The binding site on Bsl1637, a protein from Bradyrhizobium, is a helical surface where greasy side chains lie beside charged and polar ones. A binder has to cover the nonpolar parts without stranding the polar groups away from water and without partners. The binder here is a nanobody (VHH). All structures and binding effects described are inferred by computation, and none has been observed experimentally.

Target, possibly a single domain of the protein: MTINTRNLRQITALRSQALEVLAANQARAADQSLSPADRQVATFDAEEAQAVLGILDSVKLNLGRRRQARSLHAYALF

Starting binder: QVQLVESGGGLVQPGRSLRLSCAASGYTIEFFTMAWYRQAPGKQRELVASIYNGGRTDYADSVKGRFTISRDNGKNTVYLQMNSLKPEDTAVYYCNVPAGDYWGQGTQVTVSS

Structure prediction before any mutation:
């Protein structure tokens, strides 16, 4: 899976969307008015949204580290 | 706001092909499940095809082997290629984001002699 995003603004927007998708599918997975098959798909989709959030959080952290490095060696000692 | 706009429907003869498009705005489709549904007059809406993160796809048995869901992430657009169309494929086709319950307004497909 490849995330094709370039800056913190774009990553922040995509993260917001992934959080909405996660919350929606967690609600659908718990919705007893849906069929068991529909709840299973929702559970899978929630897990996928959570994986996307993990990747976005990693990309966001790396961009922050680059900014810290350019603002005078906060991480030059590492 | 999320907006889904379907296009590409029409009247075609049996055995012909159509490609439907769903242009999304306000929502990035690349990493999230997108779906096509259809609803024939007097019938319940039914799932036709889904595309998941990573490109995995699922199809209703009635369309498997004839229809293909795909997406172009650069255009933020989902497609439904419909081959070997039959009269029973006649319906309004809807693009859907399952997670937020977002729907397009639909595009009519009519397959008739």
């Amino acid at each position: 899976m490849t995330i094709n995003t370039r800056n913190l603004r774009q990553i922040t927007a995509l993260r917001s969307q992934a959080l909405e998708v996660l919350a929606a599918n967690q609600a659908r997975a718990a919705d007893q008015s849906l069929s068991p098959a529909d709840r299973q798909v929702a559970t899978f989709d929630a897990e996928e949204a959570q994986a996307v959030l993990g990747i976005l959080d990693s990309v966001k952290l790396n961009l922050g580290r680059r900014r810290q490095a350019r603002s005078l060696h906060a991480y030059a000692l590492f | 706001q999320v907006q889904l706009v379907e296009s590409g429907g029409g009247l075609v003869q049996p055995g012909r092909s159509l490609r439907l498009s769903c242009a999304a705005s306000g929502y990035t489709i690349e990493f999230f499940t997108m779906a096509w549904y259809r609803q024939a007059p007097g019938k319940q809406r039914e799932l036709v095809a889904s595309i998941y993160n990573g490109g995995r796809t699922d199809y209703a048995d009635s369309v498997k082997g004839r229809f293909t869901i795909s997406r172009d992430n650069g255009k933020n657009t989902v497609y439904l290629q419909m081959n070997s169309l039959k009269p029973e494929d006649t319906a309004v086709y809807y693009c859907n984001v399952p997670a937020g319950d977002y729907w397009g307004q639909g595009t009519q497909v009519t397959v008739s002699s």

Numbering runs sequentially along each chain, not by an antibody scheme. In the starting model, the binder's CDR1 loop lays F31 and F32 across a nonpolar patch that includes target L14, A18, V21 and V52. Binder T33, N53 and Y102 hydrogen-bond to target D45, E48 and E20, respectively.

Every change is in the binder. Each variant is built from and compared with the parent sequence, meaning the best design so far.

## Variant 1

F31S+F32Q is predicted to decrease affinity for the target greatly. Both CDR1 rings originally cover target L14, with F31 also reaching M1, T2, I3 and V52, and F32 reaching Q17, A18 and V21. The variant has no reliable pose, plausibly because these polar replacements bury the patch poorly. The parent sequence stays.

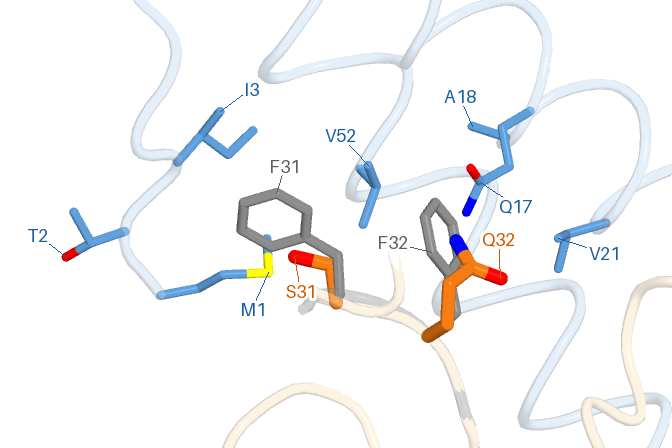
F31S+F32Q laid onto the earlier pose near target I3, V21 and V52, with old side chains gray, new ones orange and target residues blue. Throughout, dashed lines are the polar contacts of just the one model drawn; only those that persist from model to model count as bonds in the text.

## Variant 2

F31I+T33H+Y102N is likely a poorer binder than the parent sequence and is dropped. It shrinks the ring on target L14 to a branched chain and replaces the hydrogen-bond partners of target D45 and, in CDR3, E20. The model settles on no clear placement, so the three effects cannot be separated.

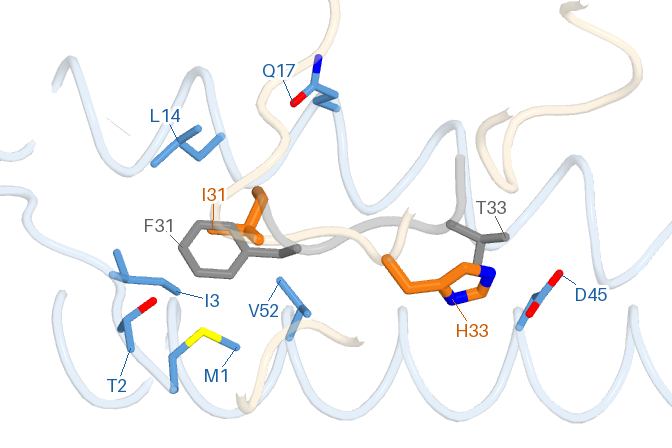
F31I and T33H beside target I3, L14 and D45.

## Variant 3

F31Y+F32L+R56F is predicted to be strongly affinity-reducing and is set aside. Binder R56, in CDR2, only grazes target F44, whereas both phenylalanines are well packed. Leucine keeps position 32 greasy but loses its flat face. That may matter, although no dependable pose shows it.

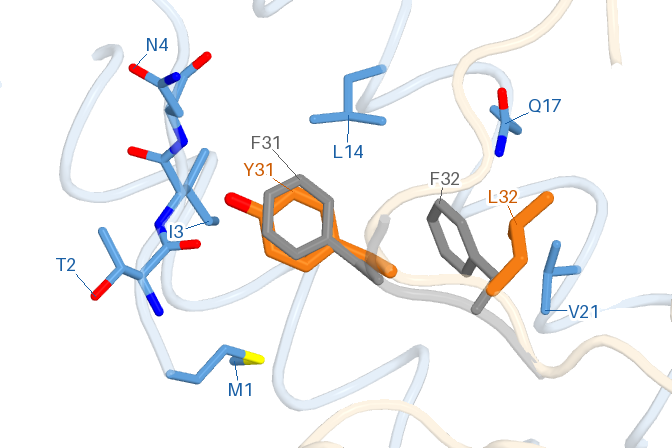
F31Y and F32L laid onto the earlier pose near target I3, L14 and V21.

## Variant 4

T28K+E30G+Y102D is expected to weaken binding considerably and is not kept. Binder T28 rests on target L14, while binder E30 hardly meets the target. Aspartate at 102 would bring a negative charge toward target E20, where tyrosine makes a hydrogen bond. Repulsion is possible, but the placement is uncertain.

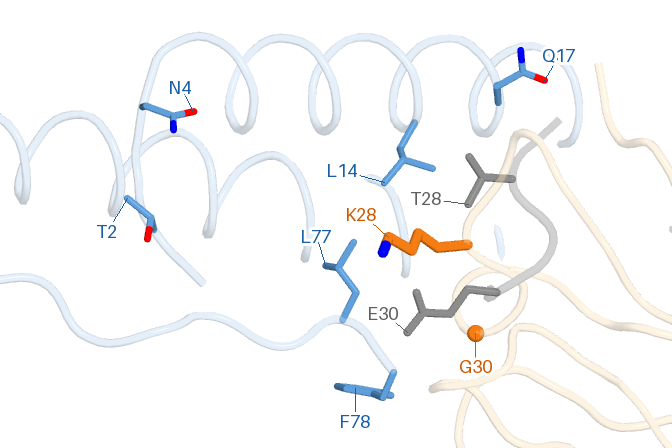
T28K and E30G near target T2, L14 and Q17.

## Variant 5

F31T+Y52R+Y102F sharply decreases the computed affinity, so the parent sequence stands. The variant gives up the ring on target L14 and the hydroxyl suited to target E20. It also puts a charge at binder position 52, which only brushes target V41 and D45. No convincing pose emerges.

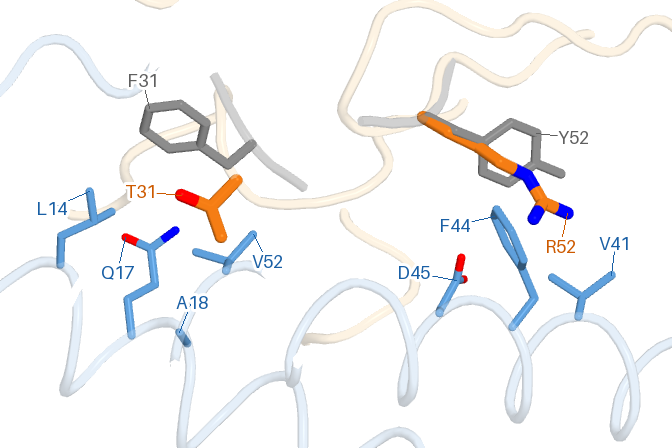
F31T and Y52R laid onto the earlier pose near target L14, F44 and D45.

## Variant 6

T33V+P98W is likely a much poorer binder and is discarded. Valine matches threonine's shape but cannot hydrogen-bond to target D45. Tryptophan adds bulk in CDR3, where proline just skims target R28. Either could explain why the model finds no firm pose.

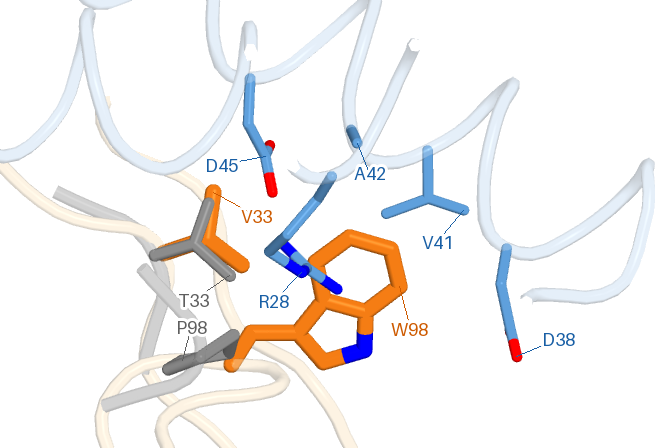
T33V+P98W laid onto the earlier pose near target R28, V41 and D45.

## Variant 7

T28L+F31L+Y102G is computed to be strongly affinity-reducing and goes no further. Both leucines replace residues touching target L14, and glycine removes the side chain that bonds to target E20. The pose is unresolved, so extra aliphatic character apparently does not make up for what is lost.

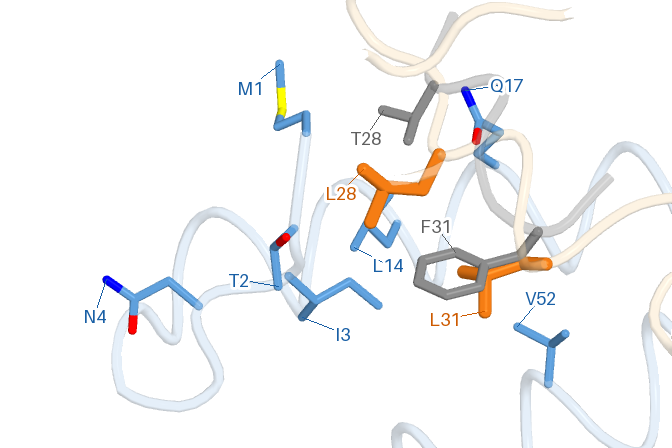
T28L and F31L near target I3, L14 and Q17.

## Variant 8

F32N+A99L is predicted to weaken binding greatly and is dropped. Binder F32 and A99 both rest against target V21. One becomes small and polar while the other grows, which could uncover one spot and crowd another. There is no trustworthy pose to check this against.

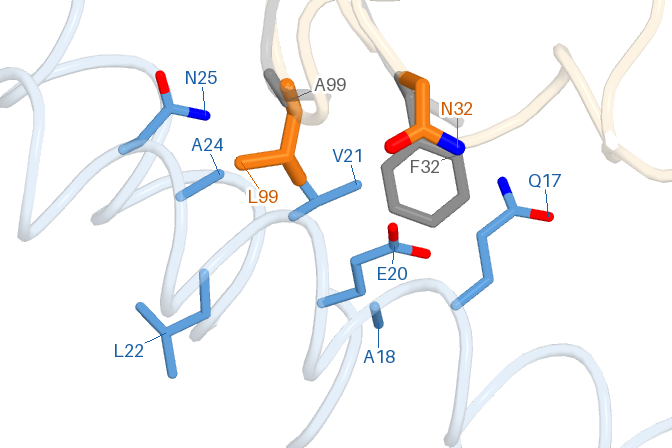
F32N+A99L laid onto the earlier pose near target A18, V21 and N25.

## Variant 9

Y27T+F31N+P98E decreases predicted affinity by a wide margin, leaving the parent sequence in place. CDR1 loses the rings lying on target Q17 and on target I3 and L14, and CDR3 loses a rigid proline. Reduced packing is a reasonable guess, though the binder cannot be placed reliably.

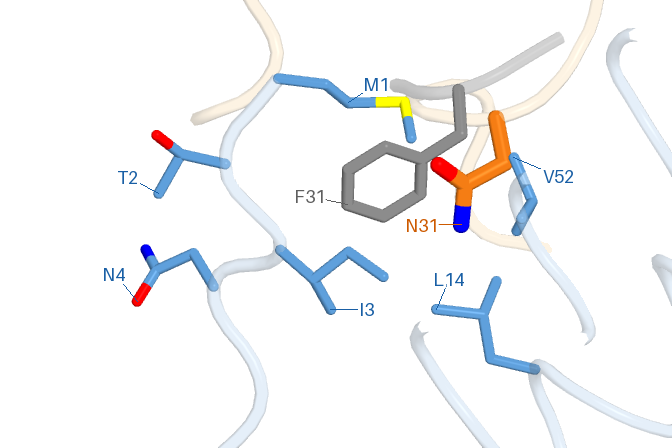
F31N laid onto the earlier pose near target I3, L14 and V52.

## Variant 10

F32I+G100L is likely far poorer than the parent sequence and is not adopted. Binder G100 scarcely reaches target A24, and the variant has no settled pose. Position 32 has now been changed in four variants, all predicted to be much weaker, which casts suspicion on losing its ring over target A18 and V21.

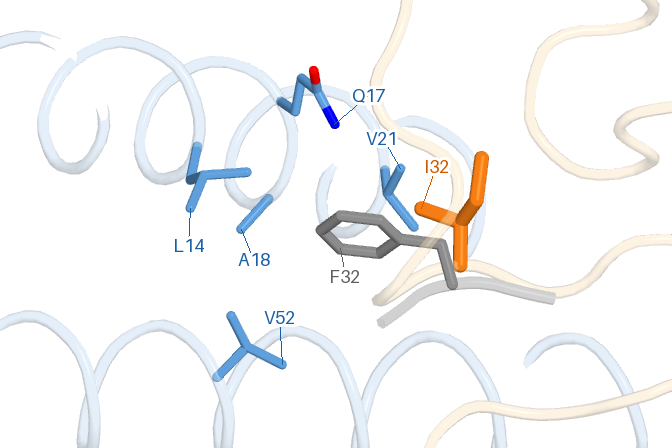
F32I near target L14, A18 and V21.

## Variant 11

F31Y+T33R is predicted to be affinity-enhancing and becomes the parent sequence. Binder Y31 keeps the packing on target I3 and L14, gives up M1, T2 and V52, and hydrogen-bonds to the backbone of target N4. Binder R33 lies along target V41 and D45, replacing threonine's hydrogen bond with a salt bridge to D45.

Binder F32 and P98 also gain contacts, while binder T28 leaves target L14 and binder N53 loses its bond to target E48. Both changes make chemical sense, and neither can claim the gain alone. F31Y also appears in variant 3, so that loss probably owes more to the accompanying changes.

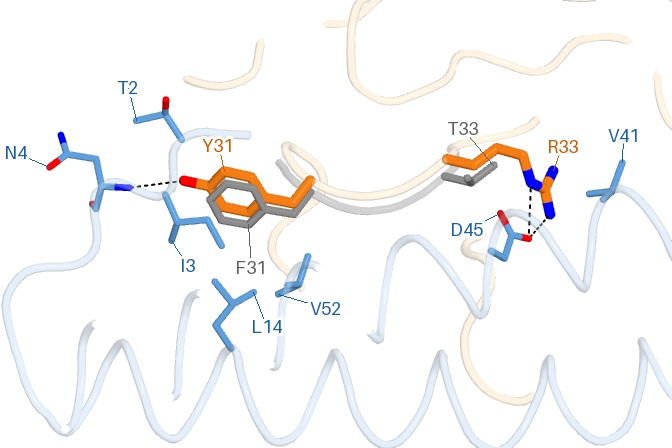
F31Y+T33R with target N4, L14, V41 and D45.

## Variant 12

Y52F+A99S is expected to leave binding about as it is, and is not carried forward. Binder position 52 now sits on target F44 with or without its hydroxyl. Serine at 99 gives up alanine's packing on target E20 and V21, and binder R33 loses some packing, at little apparent net cost.

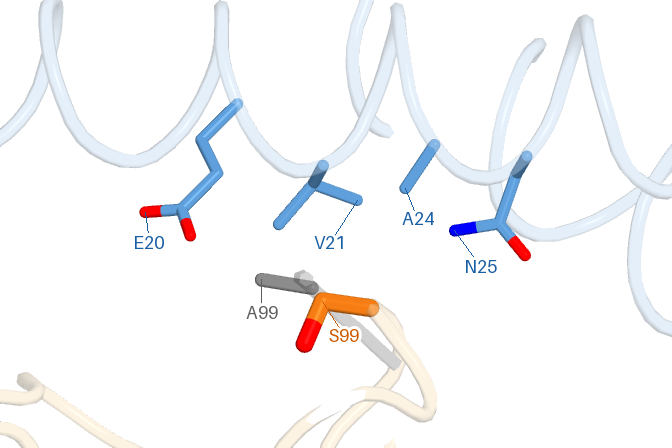
A99S near target E20, V21, A24 and N25.

## Variant 13

Y31R+R33H+N53Y does not appreciably alter predicted affinity, so the parent sequence stays. Binder R31 hydrogen-bonds to target T2 and lies against I3 and V52, showing that a long side chain can stand in for the ring in this setting. Binder H33 trades the salt bridge to target D45 for a hydrogen bond, while binder Y53 shifts contact from target M1 to D45 and E48. Gains and losses may cancel.

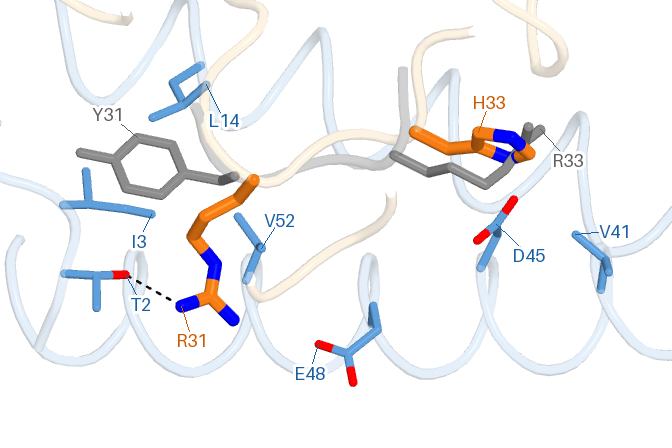
Y31R and R33H near target T2, I3, D45 and V52.

## Variant 14

T28I+G100L is likely a better binder and becomes the parent sequence. Binder I28 keeps the backbone hydrogen bond to target Q17 and adds packing on target A13 and L14. Binder L100 covers target E20 and V21. Glycine's backbone bond to target R28 goes, but binder A99 gains backbone bonds to target N25 and R28.

Added nonpolar burial probably helps, even though binder F32 leaves target L14 and Q17. G100L also appears in variant 10, which points toward F32I, or the earlier background, as the problem there.

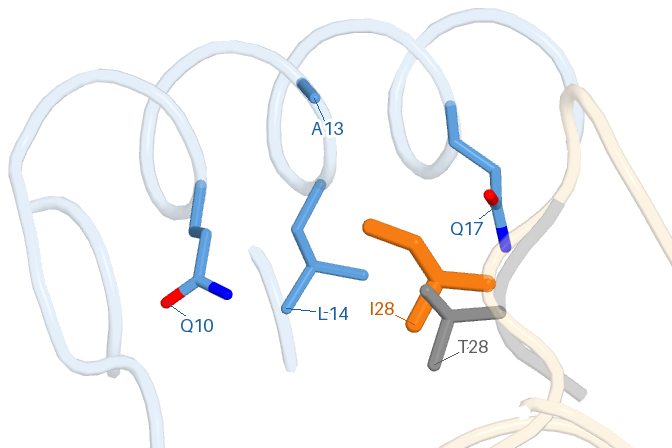
T28I near target Q10, A13, L14 and Q17.

## Variant 15

I28Y+Y31W is modelled as strongly affinity-reducing and is discarded. The binder adopts a different pose: its Y28 meets target R70, and its W31 meets target I11, L56 and V59. The larger rings may not fit where the parent sequence packs on target L14.

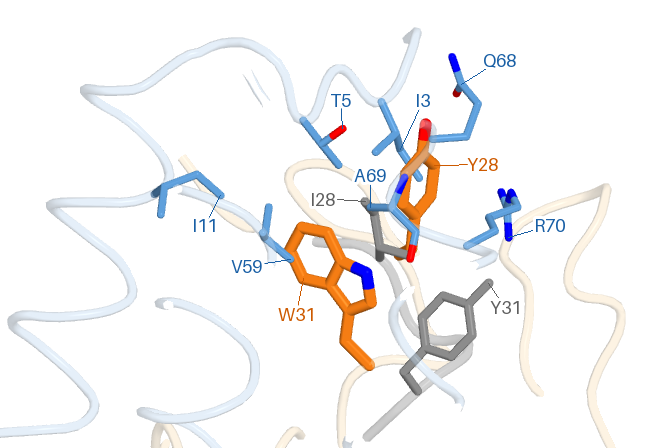
I28Y+Y31W near target I11, V59 and R70, with the old binder laid onto the new pose.

## Variant 16

Y27S+R33K is predicted to weaken binding severely and is not kept. Serine removes the binder's ring from target Q17. Lysine preserves the charge facing target D45 but lacks arginine's flat, forked head. With no reliable pose, the loss cannot be assigned to either.

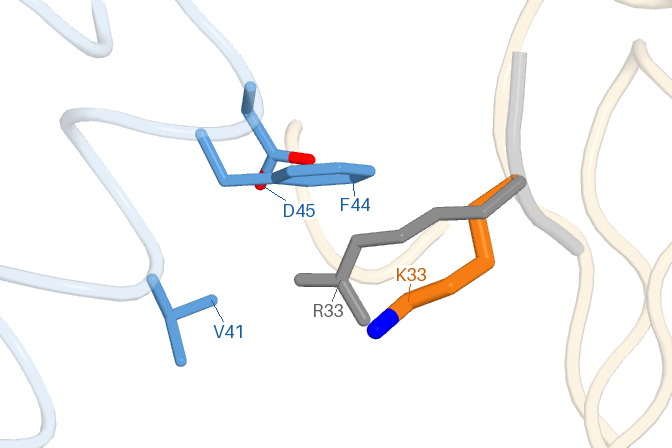
R33K laid onto the earlier pose near target V41, F44 and D45.

## Variant 17

E30G+A99S leaves computed affinity essentially unchanged, and the parent sequence is retained. Binder position 30 goes from grazing target N4 to having no consistent contact. Binder S99 loses target V21 but keeps the backbone bonds to target N25 and R28, which need no particular side chain. Binder Y31 loses its hydrogen bond without evident net cost.

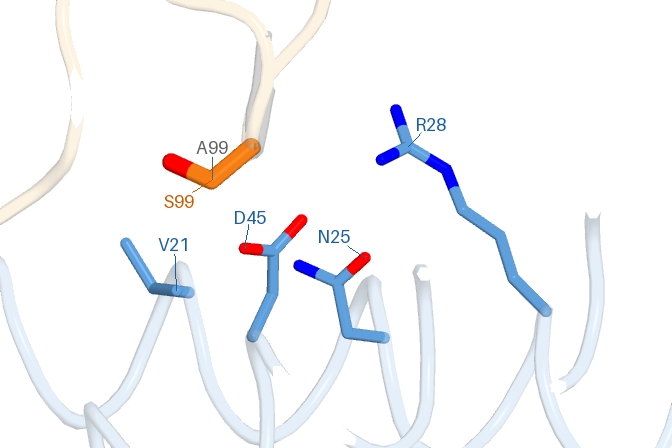
A99S near target V21, N25, R28 and D45.

## Variant 18

E30G+Y52F+N53R is likely a better binder and is adopted as the parent sequence. Binder R53 forms a salt bridge with target E48, which asparagine only brushed. Binder F52 stays on target F44, G30 makes no lasting contact, and Y31 again loses its hydrogen bond. E30G and Y52F each appear in a neutral variant, so the salt bridge is the likeliest contributor, although N53R is never tested alone.

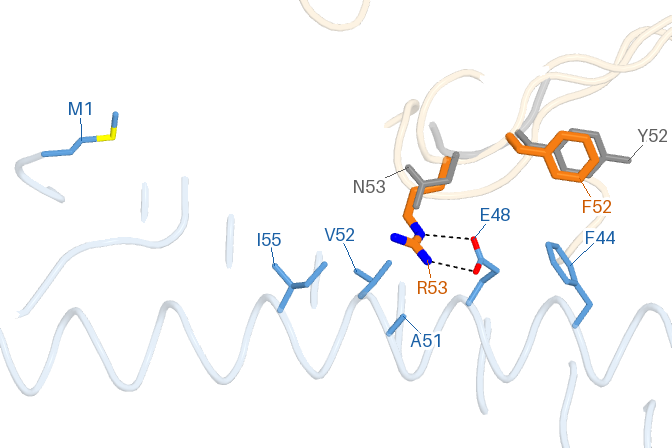
Y52F and N53R near target F44, E48 and V52.

## Variant 19

F32Y+Y102H is predicted to be strongly affinity-reducing and is dropped. Binder F32 is by now enclosed by target A18, V21, E48, A49 and V52, where a hydroxyl may find little room. Histidine is shorter than tyrosine and may miss target E20. No dependable pose distinguishes these possibilities.

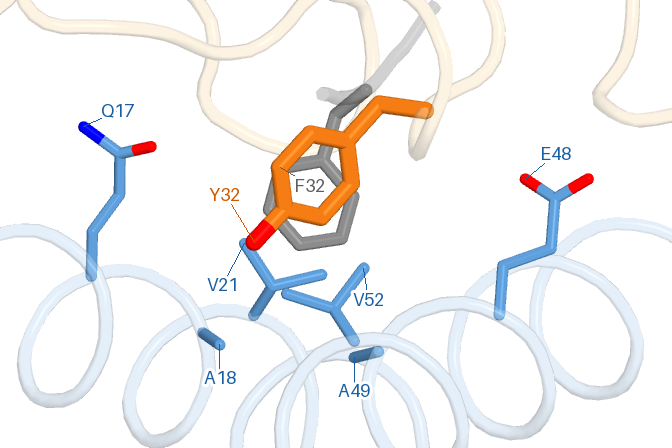
F32Y near target A18, V21, A49 and V52.

## What the target asks of a binder

The best design is variant 18, which carries T28I+E30G+F31Y+T33R+Y52F+N53R+G100L. It is predicted to bind far better than the starting design, with a confidently modelled interface.

Final binder: QVQLVESGGGLVQPGRSLRLSCAASGYIIGYFRMAWYRQAPGKQRELVASIFRGGRTDYADSVKGRFTISRDNGKNTVYLQMNSLKPEDTAVYYCNVPALDYWGQGTQVTVSS

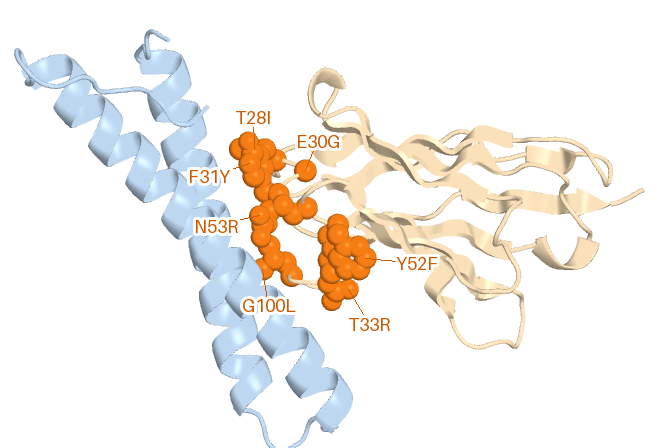
The final complex, with the target pale blue, the binder pale orange and side chains that differ from the start shown as orange spheres.

The predictions favor a nonpolar center built on binder F32, which nests among target A18, V21, A49 and V52. Around it, they favor isoleucine at binder 28 and tyrosine at 31 over target L14, leucine at 100 over target V21, and aromatic rings at 27 and 52 against target Q17 and F44.

For the target's acids, they favor arginines at binder 33 and 53, paired with D45 and E48, and tyrosine at 102, hydrogen-bonded to E20. Binder position 99 works largely through its backbone and accepts alanine or serine, while position 30 seems to need no side chain.

The predictions argue against replacing binder F32 or Y102, putting small or aliphatic residues at 31, or enlarging 28 and 31 together. Every such variant is computed to bind more weakly, though each combines several changes, so these cautions remain inferences.